# Mutating a minibinder against a PRELI/MSF1 domain protein

The target was a PRELI/MSF1 domain-containing protein from Pseudogymnoascus, possibly a single domain of it.

Target sequence: MKVFSNSCNFDYSWEEVSTANWRKYCPWNDKSTHVIAVDTLSRHVDSDTGILRTERLITCKQSAPKWLLAMMGGNETSHVLETSYVDPQSKKVTMCSTNLTFANLIAVQETVIYRPTSDAKTEFHQEAKVTAVCGGWQKIKTAVEEATVCQFQKNAIKGREGFEAVLEMSRLAFSEEKSRQKIMA

Starting binder sequence: MKKFSDSGYPTLDEFEEFLDYAEMLDNGTITKYQKKEMKRLLKKLPFLSPELQDEVRERIDKAP

Backbone model:
């Protein structure tokens, strides 16, 4: 098993981040070029906690090494199951993702967490666990895991850049709405 | 015009075949022909370092 992790802070409030996270799959977001389809499978609000649980099937077009493309039969698309939890009481967004494509060969399990900081910004934490579930020798399994983590890191950088673009667009929309409200005197 | 194979890289079936041979090698059921085929498939695994390729080849050659 190989683990990738990354943490950073966004100079945006948790409310801005949670709203932008909802919108990152909107059709008008050109910054998420690796995501070509999003299908909501279920959505449920827990009546006791208020936690919103959403399951989505994400269809992705990934930049992949030639050896992986050959194994995919030249098909650049992959499918990911994402489960998100929005907890309004603790102000926490948790996103758990797992690959459906090649699941009998490699398991990629991603967890992303957004939490508010004490200075009214947002802490971001991302972790991915990559486990070769194929047969064979441990050194071959490790090589598969290392190659997969390398590709995941490249895709994660692009995903973060796309999310920051959504945050900026969302901030501009909030700013325009506040200006309209202030015209009322 | 001749269709060119770009199969310097393995298909999924070829990779799974290689893994099956690795199991046969370890449990002593691999044939001489299968060892030869396993070495052919090994060359198609570019994500293995040269050192690991050599190590795998030695393991195949040393198996009874």
């Amino acid at each position: 098993m190989k683990v990738f992790s990354n943490s950073c802070n966004f100079d945006y409030s948790w409310e801005e981040v949670s709203t932008a996270n909802w919108r990152k799959y909107c059709p008008w977001n050109d910054k998420s070029t690796h995501v070509i389809a999003v299908d909501t499978l279920s959505r449920h609000v827990d009546s006791d906690t208020g936690i919103l649980r959403t399951e989505r099937l994400i269809t992705c077009k990934q930049s992949a090494p030639k050896w992986l493309l050959a194994m995919m039969g030249g098909n650049e698309t992959s499918h990911v199951l994402e489960t998100s939890y929005v907890d309004p009481q603790s102000k926490k967004v948790t996103m758990c993702s797992t690959n459906l494509t090649f699941a009998n060969l490699i398991a990629v399990q991603e967890t992303v967490i957004y939490r508010p900081t004490s200075d009214a910004k947002t802490e971001f934490h991302q972790e991915a666990k990559v486990t070769a579930v194929c047969g064979g020798w441990q050194k071959i399994k490790t090589a598969v895991e290392e190659a997969t983590v390398c590709q995941f890191q490249k895709n994660a950088i692009k995903g973060r850049e796309g999310f920051e673009a959504v945050l900026e667009m969302s901030r501009l929309a909030f700013s325009e709405e506040k200006s309209r409200q202030k015209i009322m005197a | 015009m001749k269709k060119f194979s770009d199969s310097g890289y393995p298909t999924l079936d070829e990779f799974e075949e290689f893994l099956d041979y690795a199991e046969m090698l370890d449990n002593g059921t691999i044939t001489k022909y299968q060892k030869k085929e396993m070495k052919r498939l090994l060359k198609k695994l570019p994500f293995l370092s040269p050192e690991l390729q050599d190590e795998v080849r030695e393991r195949i050659d040393k198996a009874p």

All structures and effects on binding described here were computed, not measured.

## Helix 2 and the binder's loops

Round 1 mutated the starting binder's alanine 22 to tyrosine and aspartate 26 to isoleucine, which may render it less potent at binding the target. Both positions lay on helix 2 and had packed against the target's Trp137, with Asp26 also hydrogen bonding to it. The variant could not be placed on the target with confidence. Isoleucine cannot make that hydrogen bond, and tyrosine may have crowded the tryptophan, but the two effects could not be separated. The starting design remained the template, the best design so far.

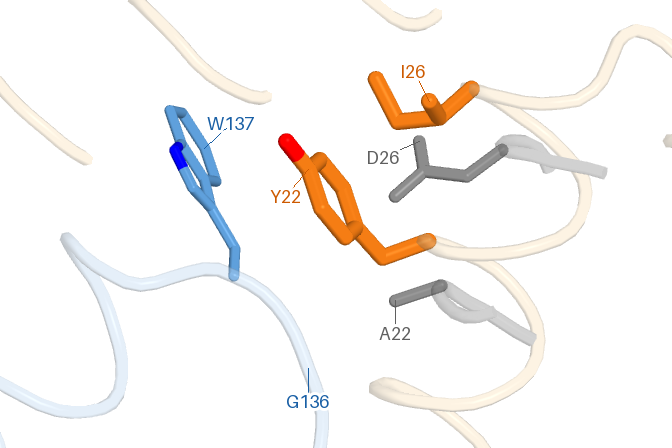
Alanine 22 to tyrosine and aspartate 26 to isoleucine near the target's Gly136 and Trp137, with old side chains in gray, new ones in orange and target residues in blue. Only one of the repeated predictions is pictured each time, with dashes for its possible hydrogen bonds; the text goes by what most predictions agree on, which may be fewer bonds.

In round 2, with leucine 12 to tryptophan and proline 46 to glycine, predicted binding improved. Leu12, on helix 2, had only grazed the target's Met71, Phe102 and Leu105, whereas Trp12 packed against Met71, Asn104 and Leu105. The binder's Phe15 also picked up the target's Cys134. In a binder loop, Gly46 gave up the proline's contact with the target's Trp67. The larger ring at position 12 probably covered a mostly nonpolar patch that leucine could scarcely reach, although neither mutation was tested alone. Both were carried into the new template.

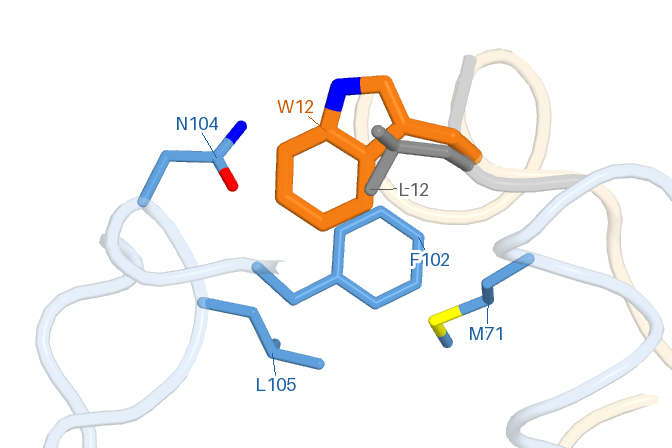
Leucine 12 to tryptophan, with the target's Met71, Phe102, Asn104 and Leu105.

In round 3, where phenylalanine 15 to leucine was made, the binder's predicted affinity fell steeply. From helix 2, Phe15 had reached the target's Met71, Leu105, Cys134 and Ile140, and leucine kept only Met71. The binder's Trp12 traded the target's Asn104 for Met72, Ile106 and a backbone hydrogen bond with Met71, while its Leu19 lost the target's Gly135 and its Phe47 lost Trp67. Hydrophobicity alone was evidently insufficient, and the phenyl ring seemed to be needed to span this site. The template kept Phe15.

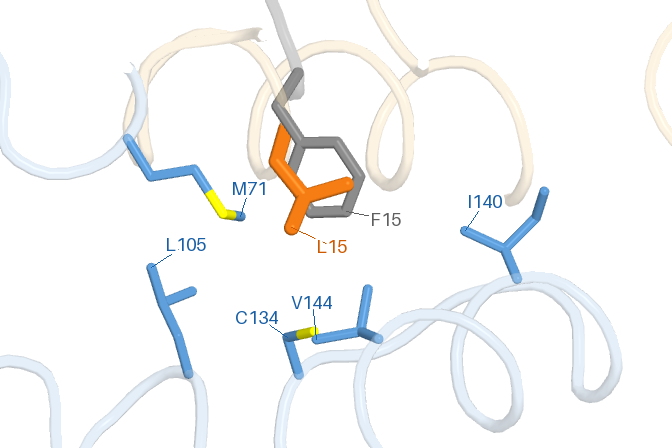
Phenylalanine 15 to leucine among the target's Met71, Leu105, Cys134, Ile140 and Val144.

Round 4 scored the variant with proline 10 to phenylalanine and alanine 22 to lysine against the target: a large loss in predicted affinity. The binder's Pro10 had sat in a loop, just brushing the target's Trp67, Ala70 and Met71, and its Ala22 had rested on the target's Trp137. No reliable complex emerged, so contacts could not show whether the bulky ring or the new positive charge was responsible. Neither mutation was kept.

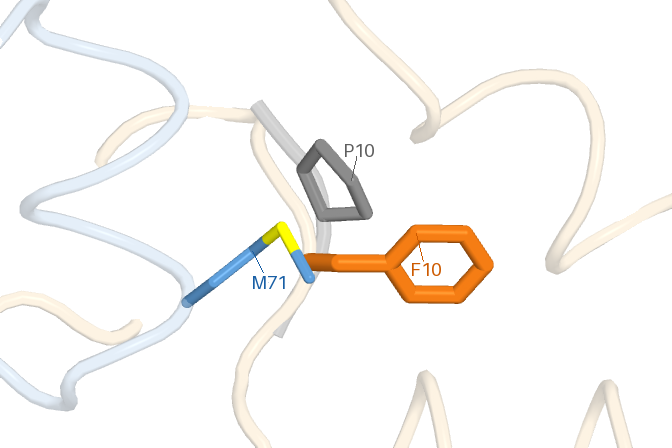
Proline 10 to phenylalanine beside the target's Met71.

As a result of phenylalanine 18 to leucine and phenylalanine 47 to asparagine in round 5, computed affinity decreased sharply. The binder's Phe18, on helix 2, had packed on the target's Ile140, and its loop residue Phe47 on the target's Trp67, Ala143 and Val144. The variant had no dependable pose. A small polar amide is a poor substitute for a ring on such a greasy surface, though the smaller side chain at 18 may also have contributed. Both phenylalanines stayed.

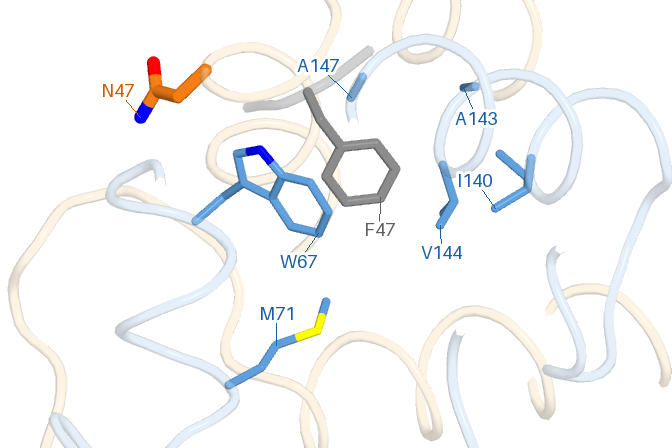
Phenylalanine 47 to asparagine, laid onto the earlier design's pose, with the target's Trp67, Met71, Ile140, Ala143, Val144 and Ala147.

Round 6 introduced phenylalanine 15 to tyrosine and aspartate 26 to leucine, which may render the binder far less potent at binding the target than the template. Tyr15 kept the target's Ile140 and gained Val144, but left Met71, Leu105 and Cys134. Leu26 had neither the hydrogen bond nor the packing that aspartate had made with the target's Trp137. Nearby contacts shifted too, with the binder's Tyr9 losing the target's Lys66 and its Trp12 moving much as in round 3. A hydroxyl may have been unwelcome in the nonpolar site at 15, but the loss at 26 was an equally plausible cause. The template was unchanged.

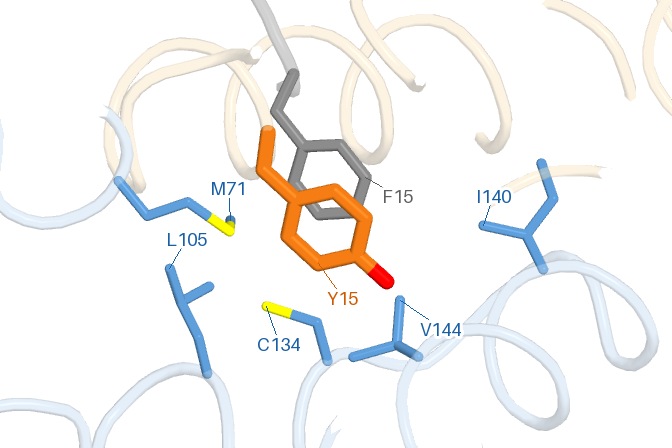
Phenylalanine 15 to tyrosine, with the target's Met71, Leu105, Cys134, Ile140 and Val144.

## Helix 4, the glycine loop and the Lys66 edge

In round 7, with arginine 59 to lysine, predicted binding held. Both side chains reached from the binder's helix 4 to pack on the target's Trp137. Each has a long aliphatic stem and a positive tip that can lie against an indole ring, so arginine's guanidinium group appeared dispensable. With nothing gained, the template retained Arg59.

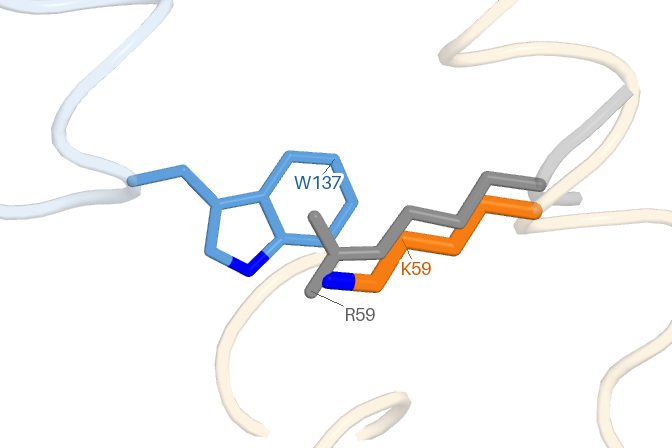
Arginine 59 to lysine against the target's Trp137.

Where proline 10 to alanine and leucine 19 to glutamine were made, in round 8, the binder's modelled affinity climbed. Ala10 touched the target as lightly as proline had. On helix 2, Leu19 had packed on the target's Gly135, and Gln19 instead hydrogen bonded to that residue's backbone. The binder's Phe47 also gained the target's Ile140. Glycine leaves its backbone exposed, which plausibly suited an amide better than a hydrocarbon, although a change in loop flexibility at position 10 could also have helped. Both mutations entered the template.

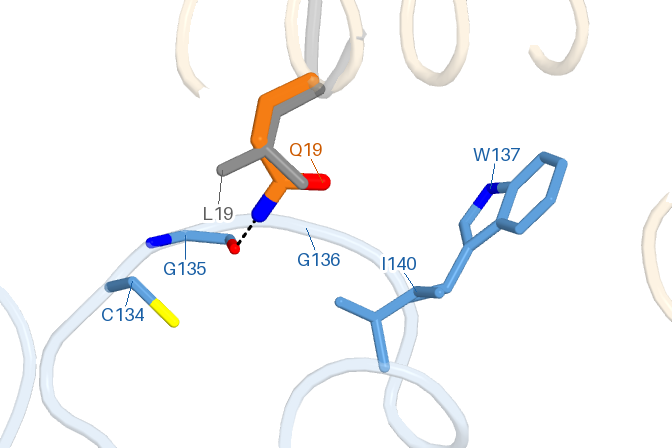
Leucine 19 to glutamine beside the target's Cys134, Gly135, Gly136, Trp137 and Ile140.

Round 9 tested the variant with tyrosine 9 to arginine and glutamate 55 to arginine: a loss in predicted affinity. The binder's loop residue Tyr9 had packed on the target's Lys66 and Trp67, whereas Arg9 packed on Ala70 and brought a positive charge close to Lys66. On helix 4, Glu55 had formed a salt bridge with the target's Lys139, which Arg55 hardly touched. Both mutations put a cation near a target lysine, so unfavorable electrostatics was a reasonable explanation. The pair was discarded.

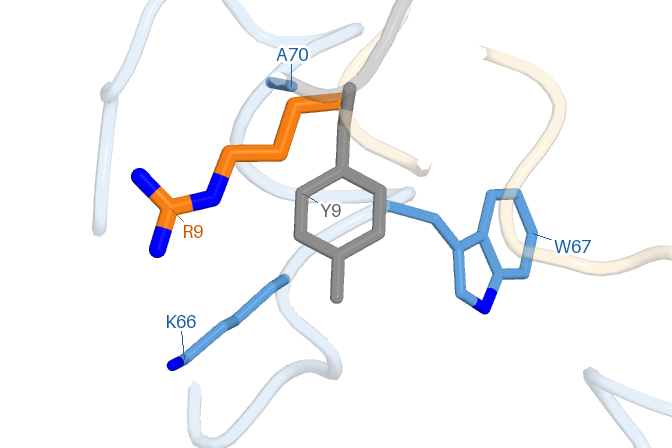
Tyrosine 9 to arginine, with the target's Lys66, Trp67 and Ala70.

As a result of threonine 11 to tryptophan and glycine 46 to leucine in round 10, expected affinity dropped a long way. Both were binder loop positions with marginal contact before and after, 11 with the target's Ala70 and Met71, and 46 with its Trp67. Elsewhere, the binder's Tyr9 lost the target's Trp67 and its Trp12 lost Asn104, while Phe15, Phe18 and Gln19 gained packing. These contacts did not explain so large a drop. Neither mutation was carried forward.

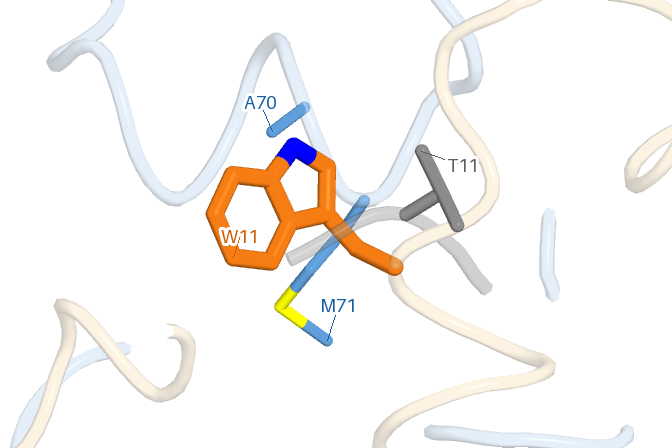
Threonine 11 to tryptophan near the target's Ala70 and Met71.

In round 11, glutamate 55 to arginine and arginine 59 to leucine were predicted to render the binder much less potent at binding the target. No trustworthy pose was obtained. The mutations removed helix 4's acidic partner for the target's Lys139 and shortened the side chain that had lain against the target's Trp137. Since lysine had served at 59, length or positive charge may have mattered there, but the charge reversal at 55 could have accounted for the loss as well. The template stood.

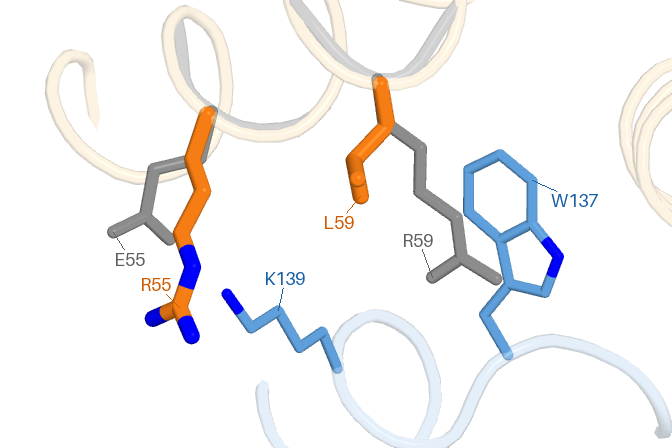
Glutamate 55 to arginine and arginine 59 to leucine, laid onto the earlier design's pose, with the target's Trp137 and Lys139.

In round 12, with threonine 11 to valine and aspartate 26 to leucine, computed binding worsened greatly. The variant's position on the target was uncertain. The binder's Thr11 had made only glancing contact with the target's Ala70 and Met71, and valine is similar in shape. Suspicion therefore fell on the loss of the hydrogen bond from the binder's Asp26 to the target's Trp137, as in rounds 1 and 6, although Asp26 was never mutated alone. Both mutations were dropped.

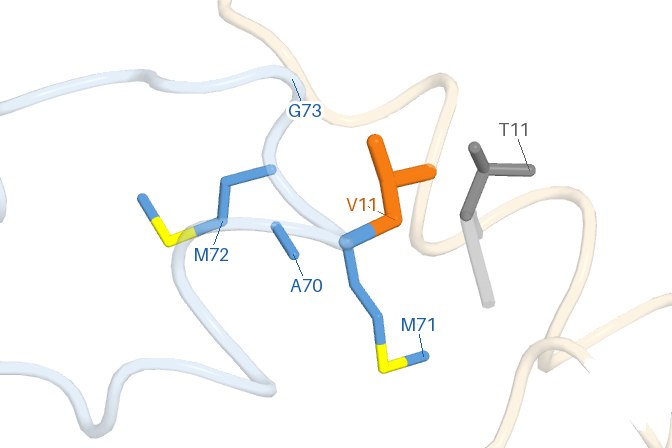
Threonine 11 to valine, with the target's Ala70, Met71, Met72 and Gly73.

## Helix 1 and the surfaces around Ile140 and Trp137

Where phenylalanine 4 to isoleucine and phenylalanine 15 to tryptophan were made, in round 13, predicted affinity slipped. On the binder's helix 1, Phe4 had packed on the target's Gly73 and Gly74, and Ile4 kept only Gly73. Trp15 retained all of phenylalanine's partners, but the binder's Phe47 lost the target's Met71 and its Leu48 lost Ile140. The larger ring may have held these neighbors away from the target, though the mutation at 4 confounded that reading. The template kept both phenylalanines.

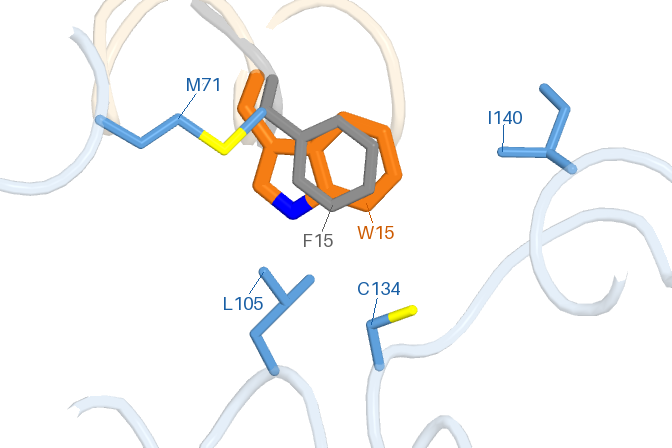
Phenylalanine 15 to tryptophan among the target's Met71, Leu105, Cys134 and Ile140.

Round 14 scored the variant serine 7 to glutamine against the target: essentially no change in predicted affinity. Ser7, on the binder's helix 1, had skimmed the target's Ala70, and glutamine found no lasting partner. The binder's Leu52 lost its packing on the target's Lys139 without evident cost. Position 7 seemed too peripheral for this polar swap to matter, and the template kept serine.

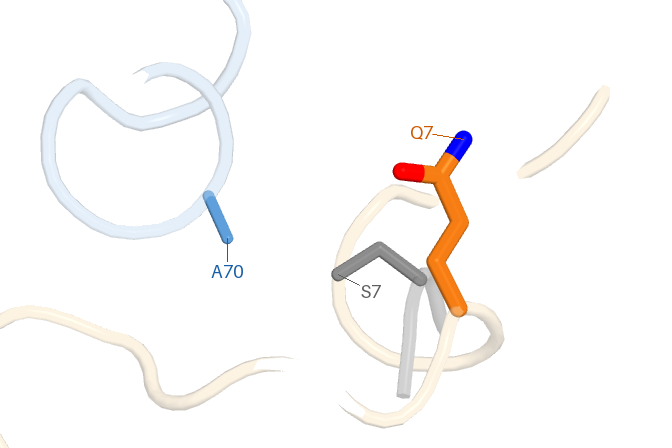
Serine 7 to glutamine near the target's Ala70.

As a result of alanine 22 to glutamate in round 15, modelled affinity increased. Alanine had only packed on the target's Trp137. Glu22 packed on both Gly136 and Trp137 and hydrogen bonded to the Trp137 backbone. The binder's Gln19 gained packing on the target's Gly135, while its Val56 lost Trp137. A carboxylate can accept a hydrogen bond from an exposed backbone NH, which probably explained the gain. The earlier tyrosine and lysine variants, each with a second mutation, had offered bulk here without that carboxylate. Glu22 joined the template.

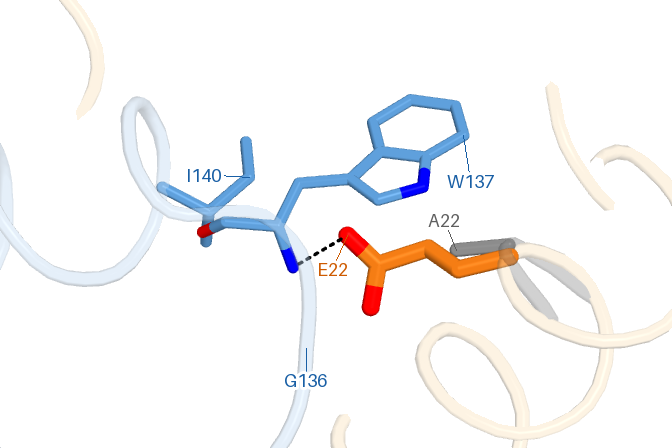
Alanine 22 to glutamate, with the target's Gly136, Trp137 and Ile140.

Round 16 combined methionine 38 to tryptophan with glutamate 55 to glutamine, which may render the binder far less potent at binding the target. Met38, on the binder's helix 3, had packed on the target's Trp137, and Glu55 had paired with the target's Lys139. The variant gave no convincing complex. A rigid indole may have crowded the space around Trp137, and neutral glutamine cannot form the salt bridge, so either could have been at fault. Neither was adopted.

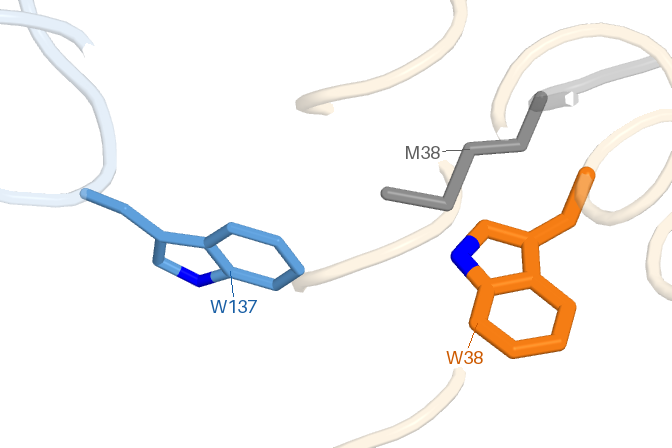
Methionine 38 to tryptophan, laid onto the earlier design's pose, beside the target's Trp137.

In round 17, with phenylalanine 4 to valine, predicted binding stayed about level. The binder's Phe4 had packed on the target's Leu69, Gly73 and Gly74, and valine made no consistent contact at all. This packing apparently contributed little, which also made Trp15 the likelier cause of the loss in round 13. The template retained Phe4.

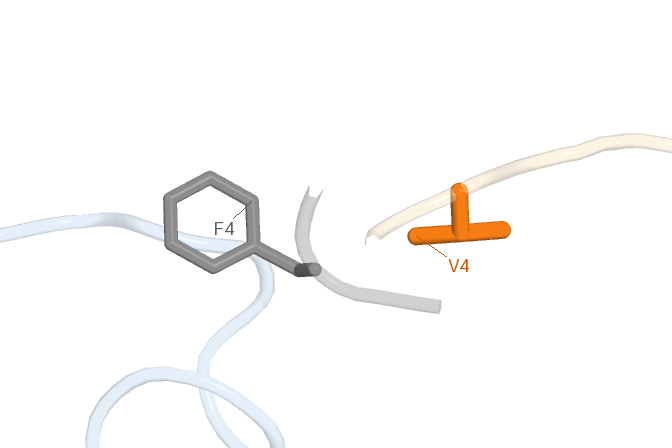
Phenylalanine 4 to valine, with the old binder laid onto the new pose and no target residue close enough to draw.

## The complex and the target's preferences

The best design was the template from round 15, carrying proline 10 to alanine, leucine 12 to tryptophan, leucine 19 to glutamine, alanine 22 to glutamate and proline 46 to glycine. It was predicted to bind far better than the starting design, with a confidently modelled interface.

Final binder sequence: MKKFSDSGYATWDEFEEFQDYEEMLDNGTITKYQKKEMKRLLKKLGFLSPELQDEVRERIDKAP

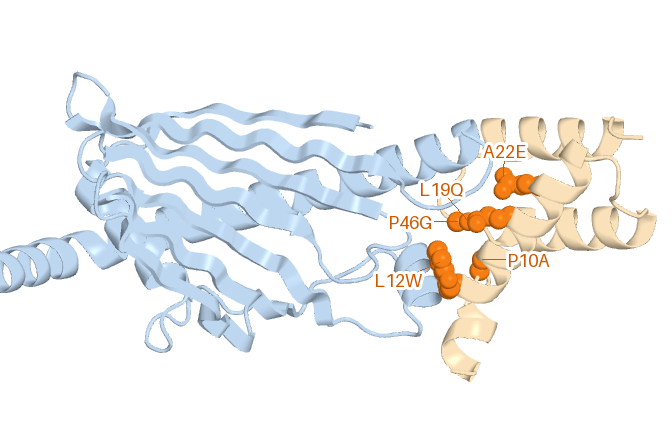
The whole final complex, with the target in pale blue, the binder in pale orange and side chains that differ from the start as orange spheres.

The predictions favored aromatic side chains on the target's nonpolar surface: binder Trp12 against Met71, Asn104 and Leu105, Phe15 against Met71, Cys134 and Ile140, and Phe47 against Trp67, Met71, Ile140, Ala143 and Val144. Fit appeared to matter at 15, where variants with leucine, tyrosine or tryptophan all fared worse.

Along the target's loop from Gly135 to Trp137, they favored polar partners, namely glutamine at binder position 19, glutamate at 22 and aspartate at 26. The binder's Leu25, Met38 and a long basic residue at 59 packed around the target's Trp137. The target's Lys139 was best served by glutamate at 55, and its Lys66 and Trp67 by tyrosine at 9. Binder positions 4 and 7 tolerated the single mutations tried.

The predictions disfavored positive charge facing the target's Lys66 or Lys139, hydrophobic replacements for the binder's Asp26, and added bulk at binder positions 10, 11, 38 and 46. These warnings came from paired mutations, so they were less certain than the isolated results for Phe15 and Glu22.